# Designing a nanobody against an AraC-type domain protein

The target is the AraC-type arabinose-binding/dimerisation domain-containing protein from Balneolales.

Target sequence: MAVRCEITYPSGDQFPERGILSETVHKNDHTALVVMHLAPGEELNEHTSKFPVWIQTMDGQGVLKTPTEEHEMRPGTWIFLNPSEEHAVYPSGDRILRFALVIMK

Starting nanobody, numbered sequentially along its chain: QVQLQESGGGLVQPGGSLRLSCAASGSVSSLDMFGWYRQAPGKQRELVAAITEDLPPFYADSVKGRFTISRDNAKNTVYLQMNSLKPEDTAVYYCTASKSGEGKLYWGQGTQVTVSS

Backbone model:
Amino acid sequence: MAVRCEITYPSGDQFPERGILSETVHKNDHTALVVMHLAPGEELNEHTSKFPVWIQTMDGQGVLKTPTEEHEMRPGTWIFLNPSEEHAVYPSGDRILRFALVIMK
Amino acid sequence: QVQLQESGGGLVQPGGSLRLSCAASGSVSSLDMFGWYRQAPGKQRELVAAITEDLPPFYADSVKGRFTISRDNAKNTVYLQMNSLKPEDTAVYYCTASKSGEGKLYWGQGTQVTVSS
Repeated sequence: MAVRCEITYPSGDQFPERGILSETVHKNDHTALVVMHLAPGEELNEHTSKFPVWIQTMDGQGVLKTPTEEHEMRPGTWIFLNPSEEHAVYPSGDRILRFALVIMK
Repeated sequence: QVQLQESGGGLVQPGGSLRLSCAASGSVSSLDMFGWYRQAPGKQRELVAAITEDLPPFYADSVKGRFTISRDNAKNTVYLQMNSLKPEDTAVYYCTASKSGEGKLYWGQGTQVTVSS
């Protein structure tokens, strides 16, 4: 059976006003689709994932850093992370950074 | 809606430990993310730790290696184990939670942690 998911956010939406929010849009035995929301000034400090992950920037701007690389995040940007690759995410400017995670199990 | 009740705060000496608990009640189905924030006097509220179903826990740099967030989904309870406490950890600690799709954070009333000789 196919699964159809649809999620949209109003233009200029700044939810959450502070902090970090994670929304699980869908998950099953094979994958998880998660949307992350980082208010300005909030950081996802260095961490890893045990699964490979595609990251797609939906709104705002930021930088994803690994020990050896920096990648700009702008709406439409896709970044792939191998399992166990240490990374951190830093919002830029005064807008929320919103991105989707496609976690492949 | 969702009510959050923190417990476990108190006065402790530097180098000591405390374990904070936060129990969620009310409409607790679909709780996705729990978090701990803290606010020291005269400072902005800051994220300390967060935990979700699908991602490794997140920690502020200032607490990595000293604090551990965990959750008990059967009890809808989140914990913050705080070890090697320092005076700069003195703050009111707030529990937060969110539900998928609601686009809002629920907040507890806070519990005071004081690290002082």

All structures and binding outcomes here are computed from modelled interfaces, not measured.

## L to Y at position 105

Changing L to Y at position 105, in CDR3, weakens predicted binding. The leucine rests against target L21, a match between aliphatic side chains. The larger, more polar tyrosine may fit less well, but the variant cannot be placed reliably on the target. The starting sequence remains the working design.

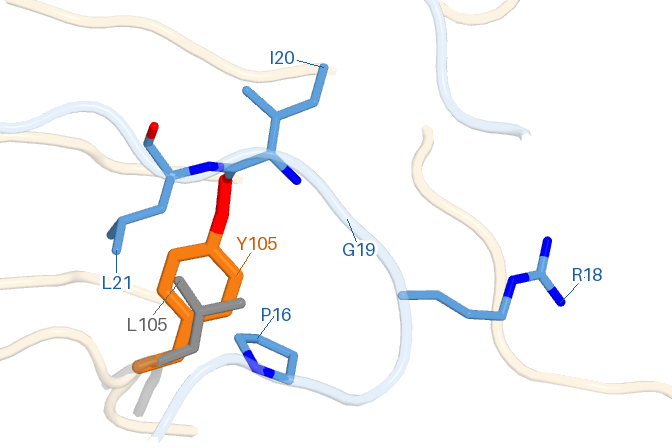
L to Y at position 105, with the old side chain gray, the new one orange and target residues, including I20 and L21, blue. Each close-up shows one of several predicted models, with close polar atoms joined by dashes; only those that persist from model to model count as bonds in the text.

## D to S at position 54

With D to S at position 54, in CDR2, computed binding goes down. The aspartate hydrogen-bonds to target T24 and forms a salt bridge with target K27. Serine's placement is uncertain, but a neutral side chain cannot keep that charge pairing, a likely reason for the loss. The change is dropped.

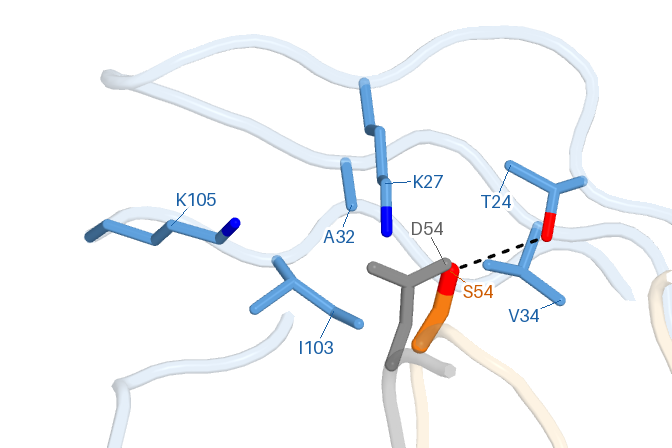
D to S at position 54, beside target T24 and K27.

## S to M at position 98

The variant with S to M at position 98, in CDR3, is inferior by the score and is discarded. The serine only grazes target L21 and S22. No dependable structure emerges with methionine, so it is only a guess that the longer side chain lacks room.

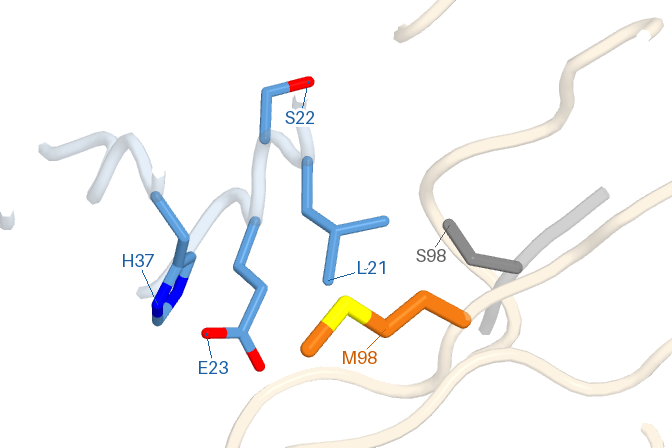
S to M at position 98, near target L21, S22 and E23.

## F to W at position 58, G to A at 103, L to F at 105

Combining F to W at position 58, G to A at position 103 and L to F at position 105 lowers computed binding. Beforehand, F58 in CDR2 lies against target M36, L44 and H47. In CDR3, G103 skims target F15, L21 and E23, and L105 meets target L21. Every change adds bulk, but the new geometry is unresolved and no single change can be blamed. None is kept.

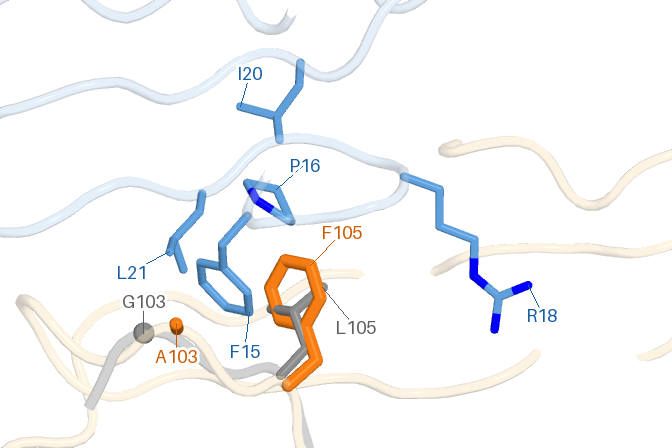
L to F at position 105 and G to A at position 103, laid onto the earlier design's pose near target F15 and L21.

## D to E at position 54

Predicted binding is stronger with D to E at position 54. The aspartate's hydrogen bond to target T24 goes, but glutamate keeps the salt bridge to target K27, adds another to target K105, and packs against target K27, A32 and V34. Read alongside the serine variant, this suggests that the site rewards a negative charge with extra reach. E54 enters the working design.

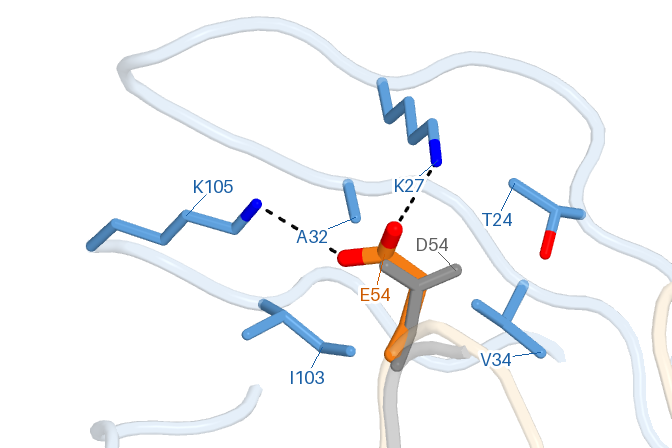
D to E at position 54, among target K27, A32, V34 and K105.

## S to I at position 100, G to W at 103, L to R at 105

Together, S to I at position 100, G to W at position 103 and L to R at position 105 give weaker predicted binding. In the working design's CDR3, S100 hydrogen-bonds to the backbone of target T24, the G103 backbone bonds to target E23, and L105 contacts target L21. Larger side chains could disrupt this close approach, although the variant has no trustworthy pose and the effects cannot be separated. All are set aside.

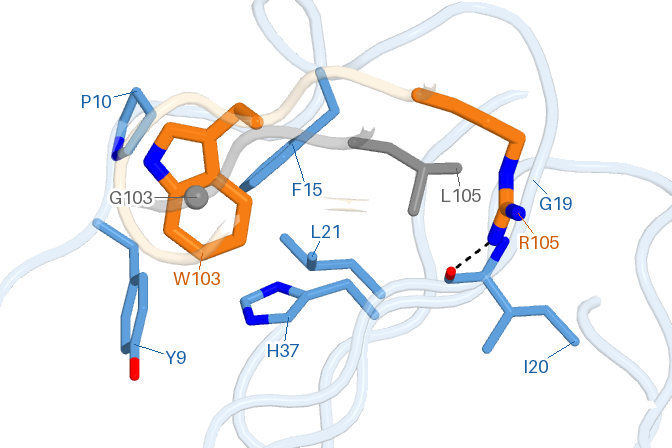
G to W at position 103 and L to R at position 105, near target Y9, F15 and L21.

## E to D at position 53

Computed binding is about the same after E to D at position 53, in CDR2. Glutamate forms a salt bridge with target K27, which the shorter aspartate scarcely reaches. That bridge appears dispensable, perhaps because binder E54 pairs with the same lysine. The working design keeps E53.

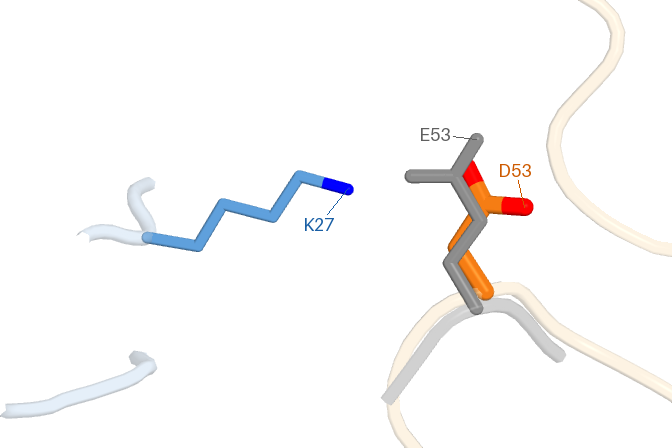
E to D at position 53, beside target K27.

## G to F at position 101

Changing G to F at position 101, in CDR3, makes little difference by the score. The backbone hydrogen bond to target E23 survives, and the ring adds packing against target I7 and V25. The contacts do not explain why this brings no gain. G101 stays.

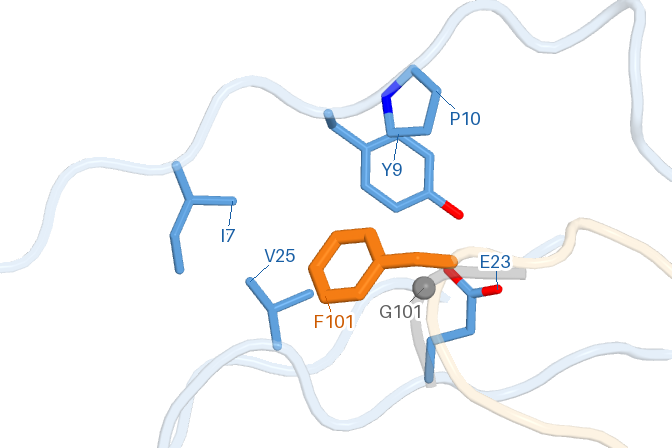
G to F at position 101, with target I7, E23 and V25.

## P to V at position 56

With P to V at position 56, in CDR2, predicted binding is weaker, so proline is retained. It makes only glancing contact with target T48, and the variant's placement is uncertain. Contacts therefore explain little; a branched side chain may simply suit this loop poorly.

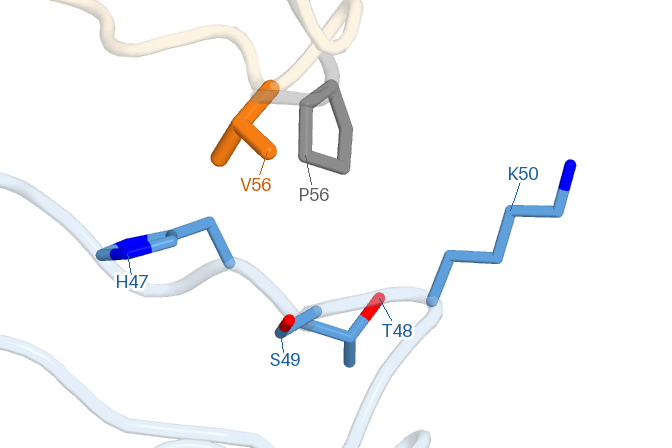
P to V at position 56, near target H47 and T48.

## F to N at position 58

The variant with F to N at position 58 is superior by the score. Phenylalanine lies against target L44 and H47. Asparagine packs against target I20, L44 and N45 and hydrogen-bonds to the backbone of target E43 and N45. A small amide plausibly suits this loop because it can pair with backbone groups that a phenyl ring cannot satisfy.

Other contacts shift too. Binder L47 gains target G19, and binder P56 gains target H47. Binder K64 loses its hydrogen bond to the target E46 backbone but forms a salt bridge with target E43. Close approaches of like charges, binder R45 to target R18 and binder D61 to target E46, disappear. N58 is carried forward.

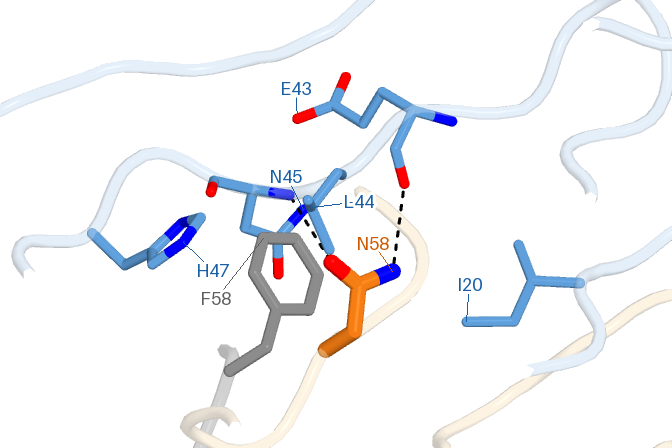
F to N at position 58, with target E43, L44, N45 and H47.

## D to S at position 32

Computed binding goes up with D to S at position 32, in CDR1. Serine keeps the contact with target E23 and the hydrogen bond to the target T24 backbone, while giving up aspartate's packing and side-chain hydrogen bond with that threonine. Binder E54 now bonds to target T24 and touches target I103, and binder N58 loses contact with target I20. Removing a negative charge beside the acidic target E23 may account for the gain. S32 joins the working design.

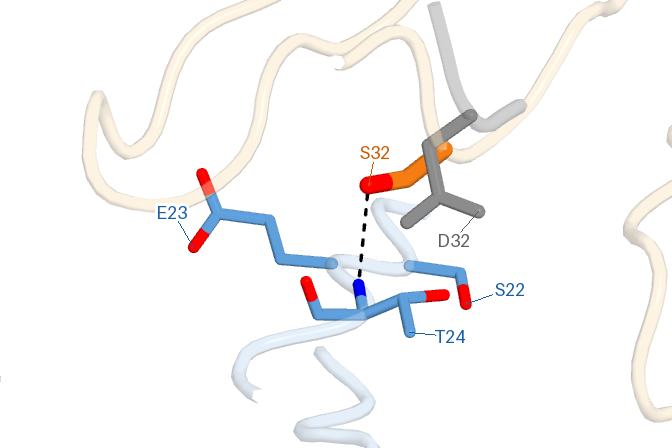
D to S at position 32, beside target S22, E23 and T24.

## M to E at position 33

Changing M to E at position 33, in CDR1, makes predicted binding far weaker. Methionine lies across target I20, L21 and S22, whereas the glutamate variant yields no reliable pose. With these neighbours, the change may sacrifice nonpolar packing without accommodating the new charge. It is not adopted.

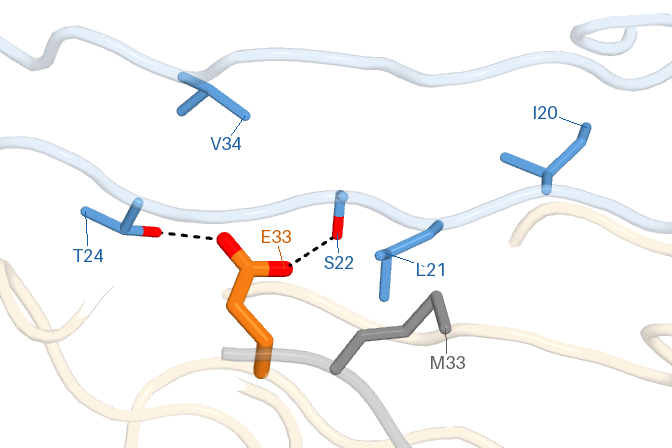
M to E at position 33, near target I20, L21 and S22.

## G to H at position 101

Predicted binding holds roughly steady with G to H at position 101. In place of glycine's backbone hydrogen bond to target E23, histidine bonds to the backbone of target V25 and packs against target I7 and V25. As with phenylalanine, reaching this patch brings no clear benefit, and glycine remains.

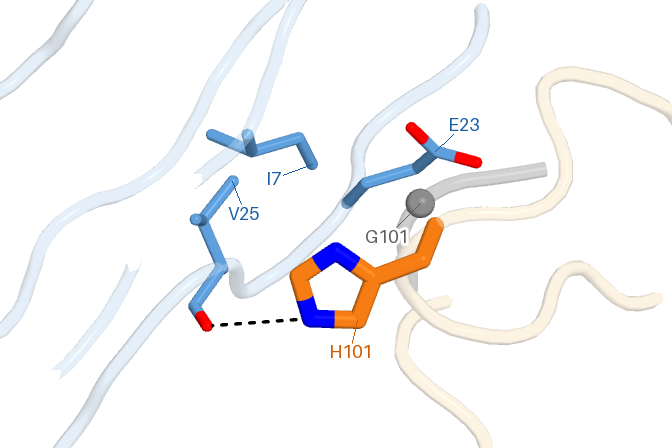
G to H at position 101, with target I7, E23 and V25.

## M to L at position 33

Computed binding falls sharply with M to L at position 33. Leucine touches target I20, L21 and S22 just as methionine does, so its own contacts do not explain the fall. Nearby, binder S32 loses target E23 and moves its hydrogen bond from the backbone of target T24 to that of S22, while binder Q44 loses its packing against target R18. The branched side chain may shift how the binder sits. The working design is unchanged.

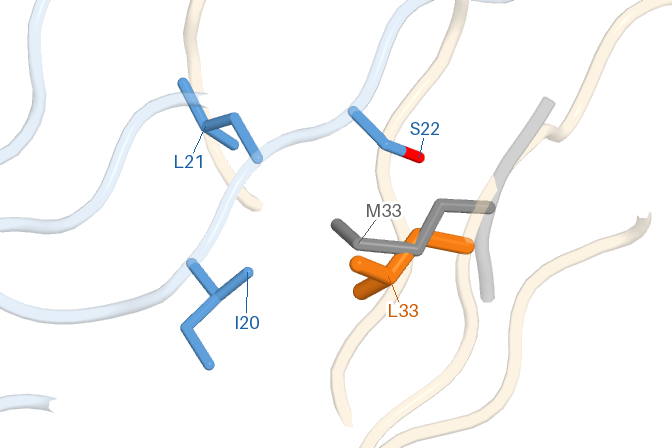
M to L at position 33, near target I20, L21 and S22.

## S to V at position 98

The variant with S to V at position 98 is about level by the score and is not kept. Valine trades serine's hydrogen bond to the target S22 backbone for packing against target L21. Binder L105 loses that leucine, binder Y37 loses its bond to the target I20 backbone, and binder S32 switches from the target T24 backbone to that of S22. Gains and losses may cancel, with compact valine easier to accommodate than methionine.

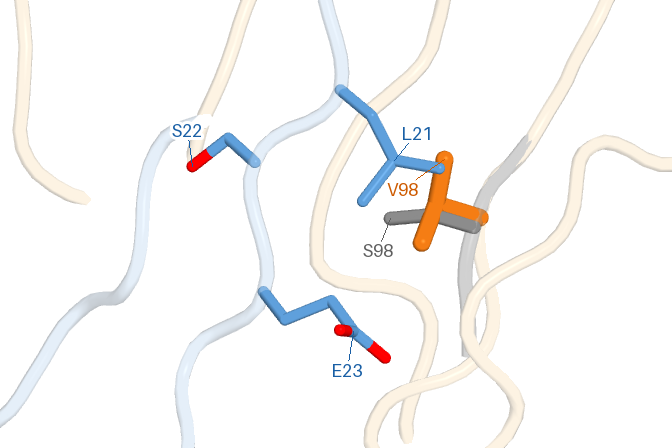
S to V at position 98, beside target L21 and S22.

## E to Q at position 53

After E to Q at position 53, computed binding hardly moves. The salt bridge to target K27 becomes a hydrogen bond from a neutral amide. Like the aspartate variant, this suggests that a charge pair from this position adds little. E53 is retained.

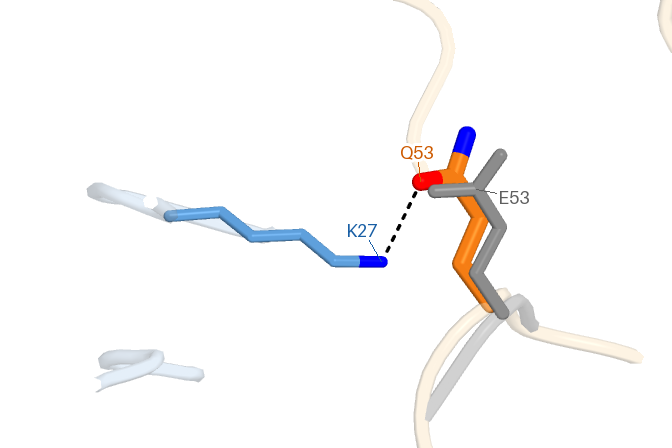
E to Q at position 53, beside target K27.

## N to Q at position 58

Predicted binding is much weaker with N to Q at position 58. Glutamine keeps the packing against target L44 and N45 and the bond to the latter's backbone. It also reaches target I20, but loses the bond to the target E43 backbone. Binder S32 and E54 both lose hydrogen bonds to target T24, while new contacts form from binder S32 and T52 to target S22, and from binder A50 to target I20. The extra methylene probably misplaces the amide and nudges the interface. N58 stays.

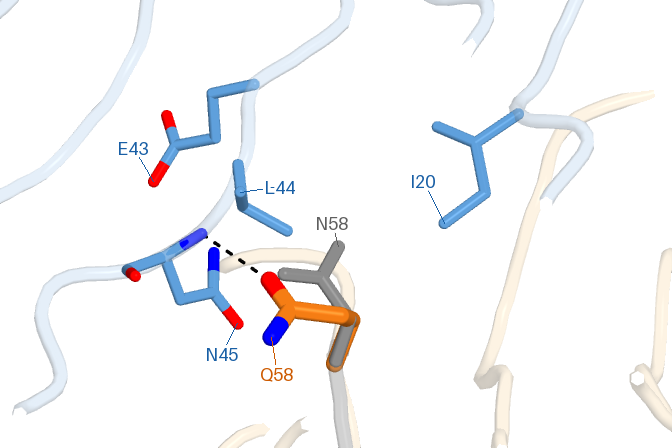
N to Q at position 58, with target I20, E43, L44 and N45.

## L to V at position 105

Changing L to V at position 105 gives a variant that is inferior by the score. The shorter valine nearly loses leucine's contact with target L21. Binder G101 loses its backbone bond to target E23, and binder S32 shifts from target E23 and T24 to the S22 backbone. New packing of binder T52 against target S22 and binder N58 against target I20 evidently does not compensate. Leucine is kept; given the tyrosine result, its size and shape seem well matched here.

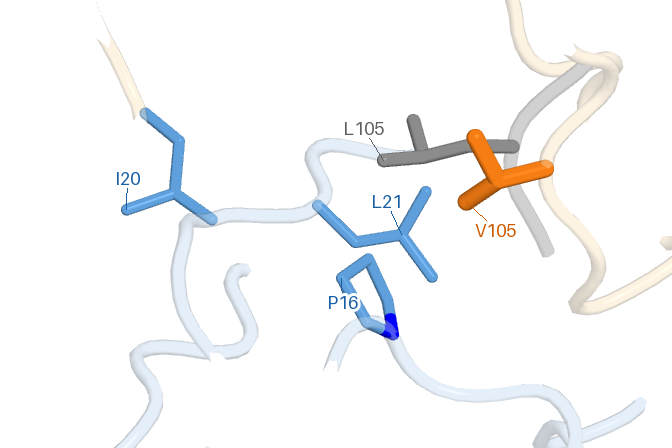
L to V at position 105, near target P16, I20 and L21.

## M to E at position 33, T to I at 52, P to G at 56

Computed binding goes up when M to E at position 33, T to I at position 52 and P to G at position 56 are made together. Binder E33 replaces methionine's packing across target I20, L21 and S22 with hydrogen bonds to the backbone and side chain of that serine. In CDR2, I52 packs against target S22 and M36, where threonine only brushed S22, and G56 gives up proline's contact with target H47.

Elsewhere, binder A50 gains target I20, and binder L55 loses target M36. Binder E53 takes over the hydrogen bond to target T24 from E54, which gains packing against target A32.

E33 alone was far inferior by the score, so its effect appears to depend on its company. Isoleucine may restore nonpolar packing, and glycine may let the loop adjust, but neither is tested alone. All three changes are kept.

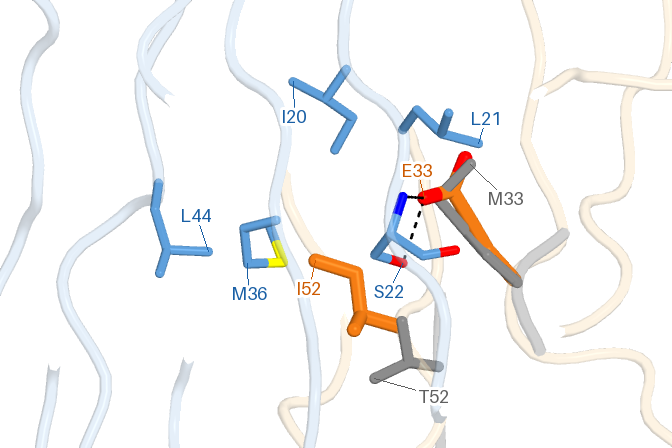
M to E at position 33 and T to I at position 52, with target I20, S22 and M36.

## The final design

This last variant is the best overall, with far stronger predicted binding than the start and a confidently modelled interface. It differs from the starting nanobody in carrying S32, E33, I52, E54, G56 and N58.

Final sequence: QVQLQESGGGLVQPGGSLRLSCAASGSVSSLSEFGWYRQAPGKQRELVAAIIEELGPNYADSVKGRFTISRDNAKNTVYLQMNSLKPEDTAVYYCTASKSGEGKLYWGQGTQVTVSS

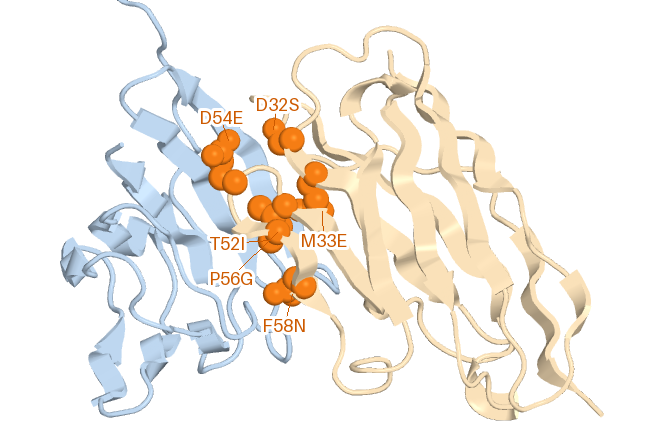
The whole final complex, with the target pale blue, the binder pale orange and side chains that differ from the start as orange spheres.

## What this target wants from a binder

Along the target strand from I20 to T24, the predictions favor hydrogen bonds flanked by nonpolar packing. Binder serines 32, 98 and 100 bond to the strand's backbone, and the CDR3 backbone from 101 to 103 engages target E23. Binder L105 covers target L21, while framework Y37 and L47 meet target G19 and I20. Binder position 33 suits methionine, or glutamate when accompanied by I52 and G56.

On either side, side-chain length matters. The predictions favor glutamate at binder position 54, long enough to pair with target K27 and pack against target A32 and V34. At binder position 58 they favor asparagine, whose short amide meets the backbone of target E43 and N45. Binder positions 53 and 101 tolerate the changes tried but gain nothing from them.

In the binder, the predictions argue against aspartate at 32, leucine or an unaccompanied glutamate at 33, serine at 54, valine at 56, glutamine at 58, methionine at 98, and tyrosine or valine at 105. They also disfavor the combinations that enlarge several CDR3 side chains at once.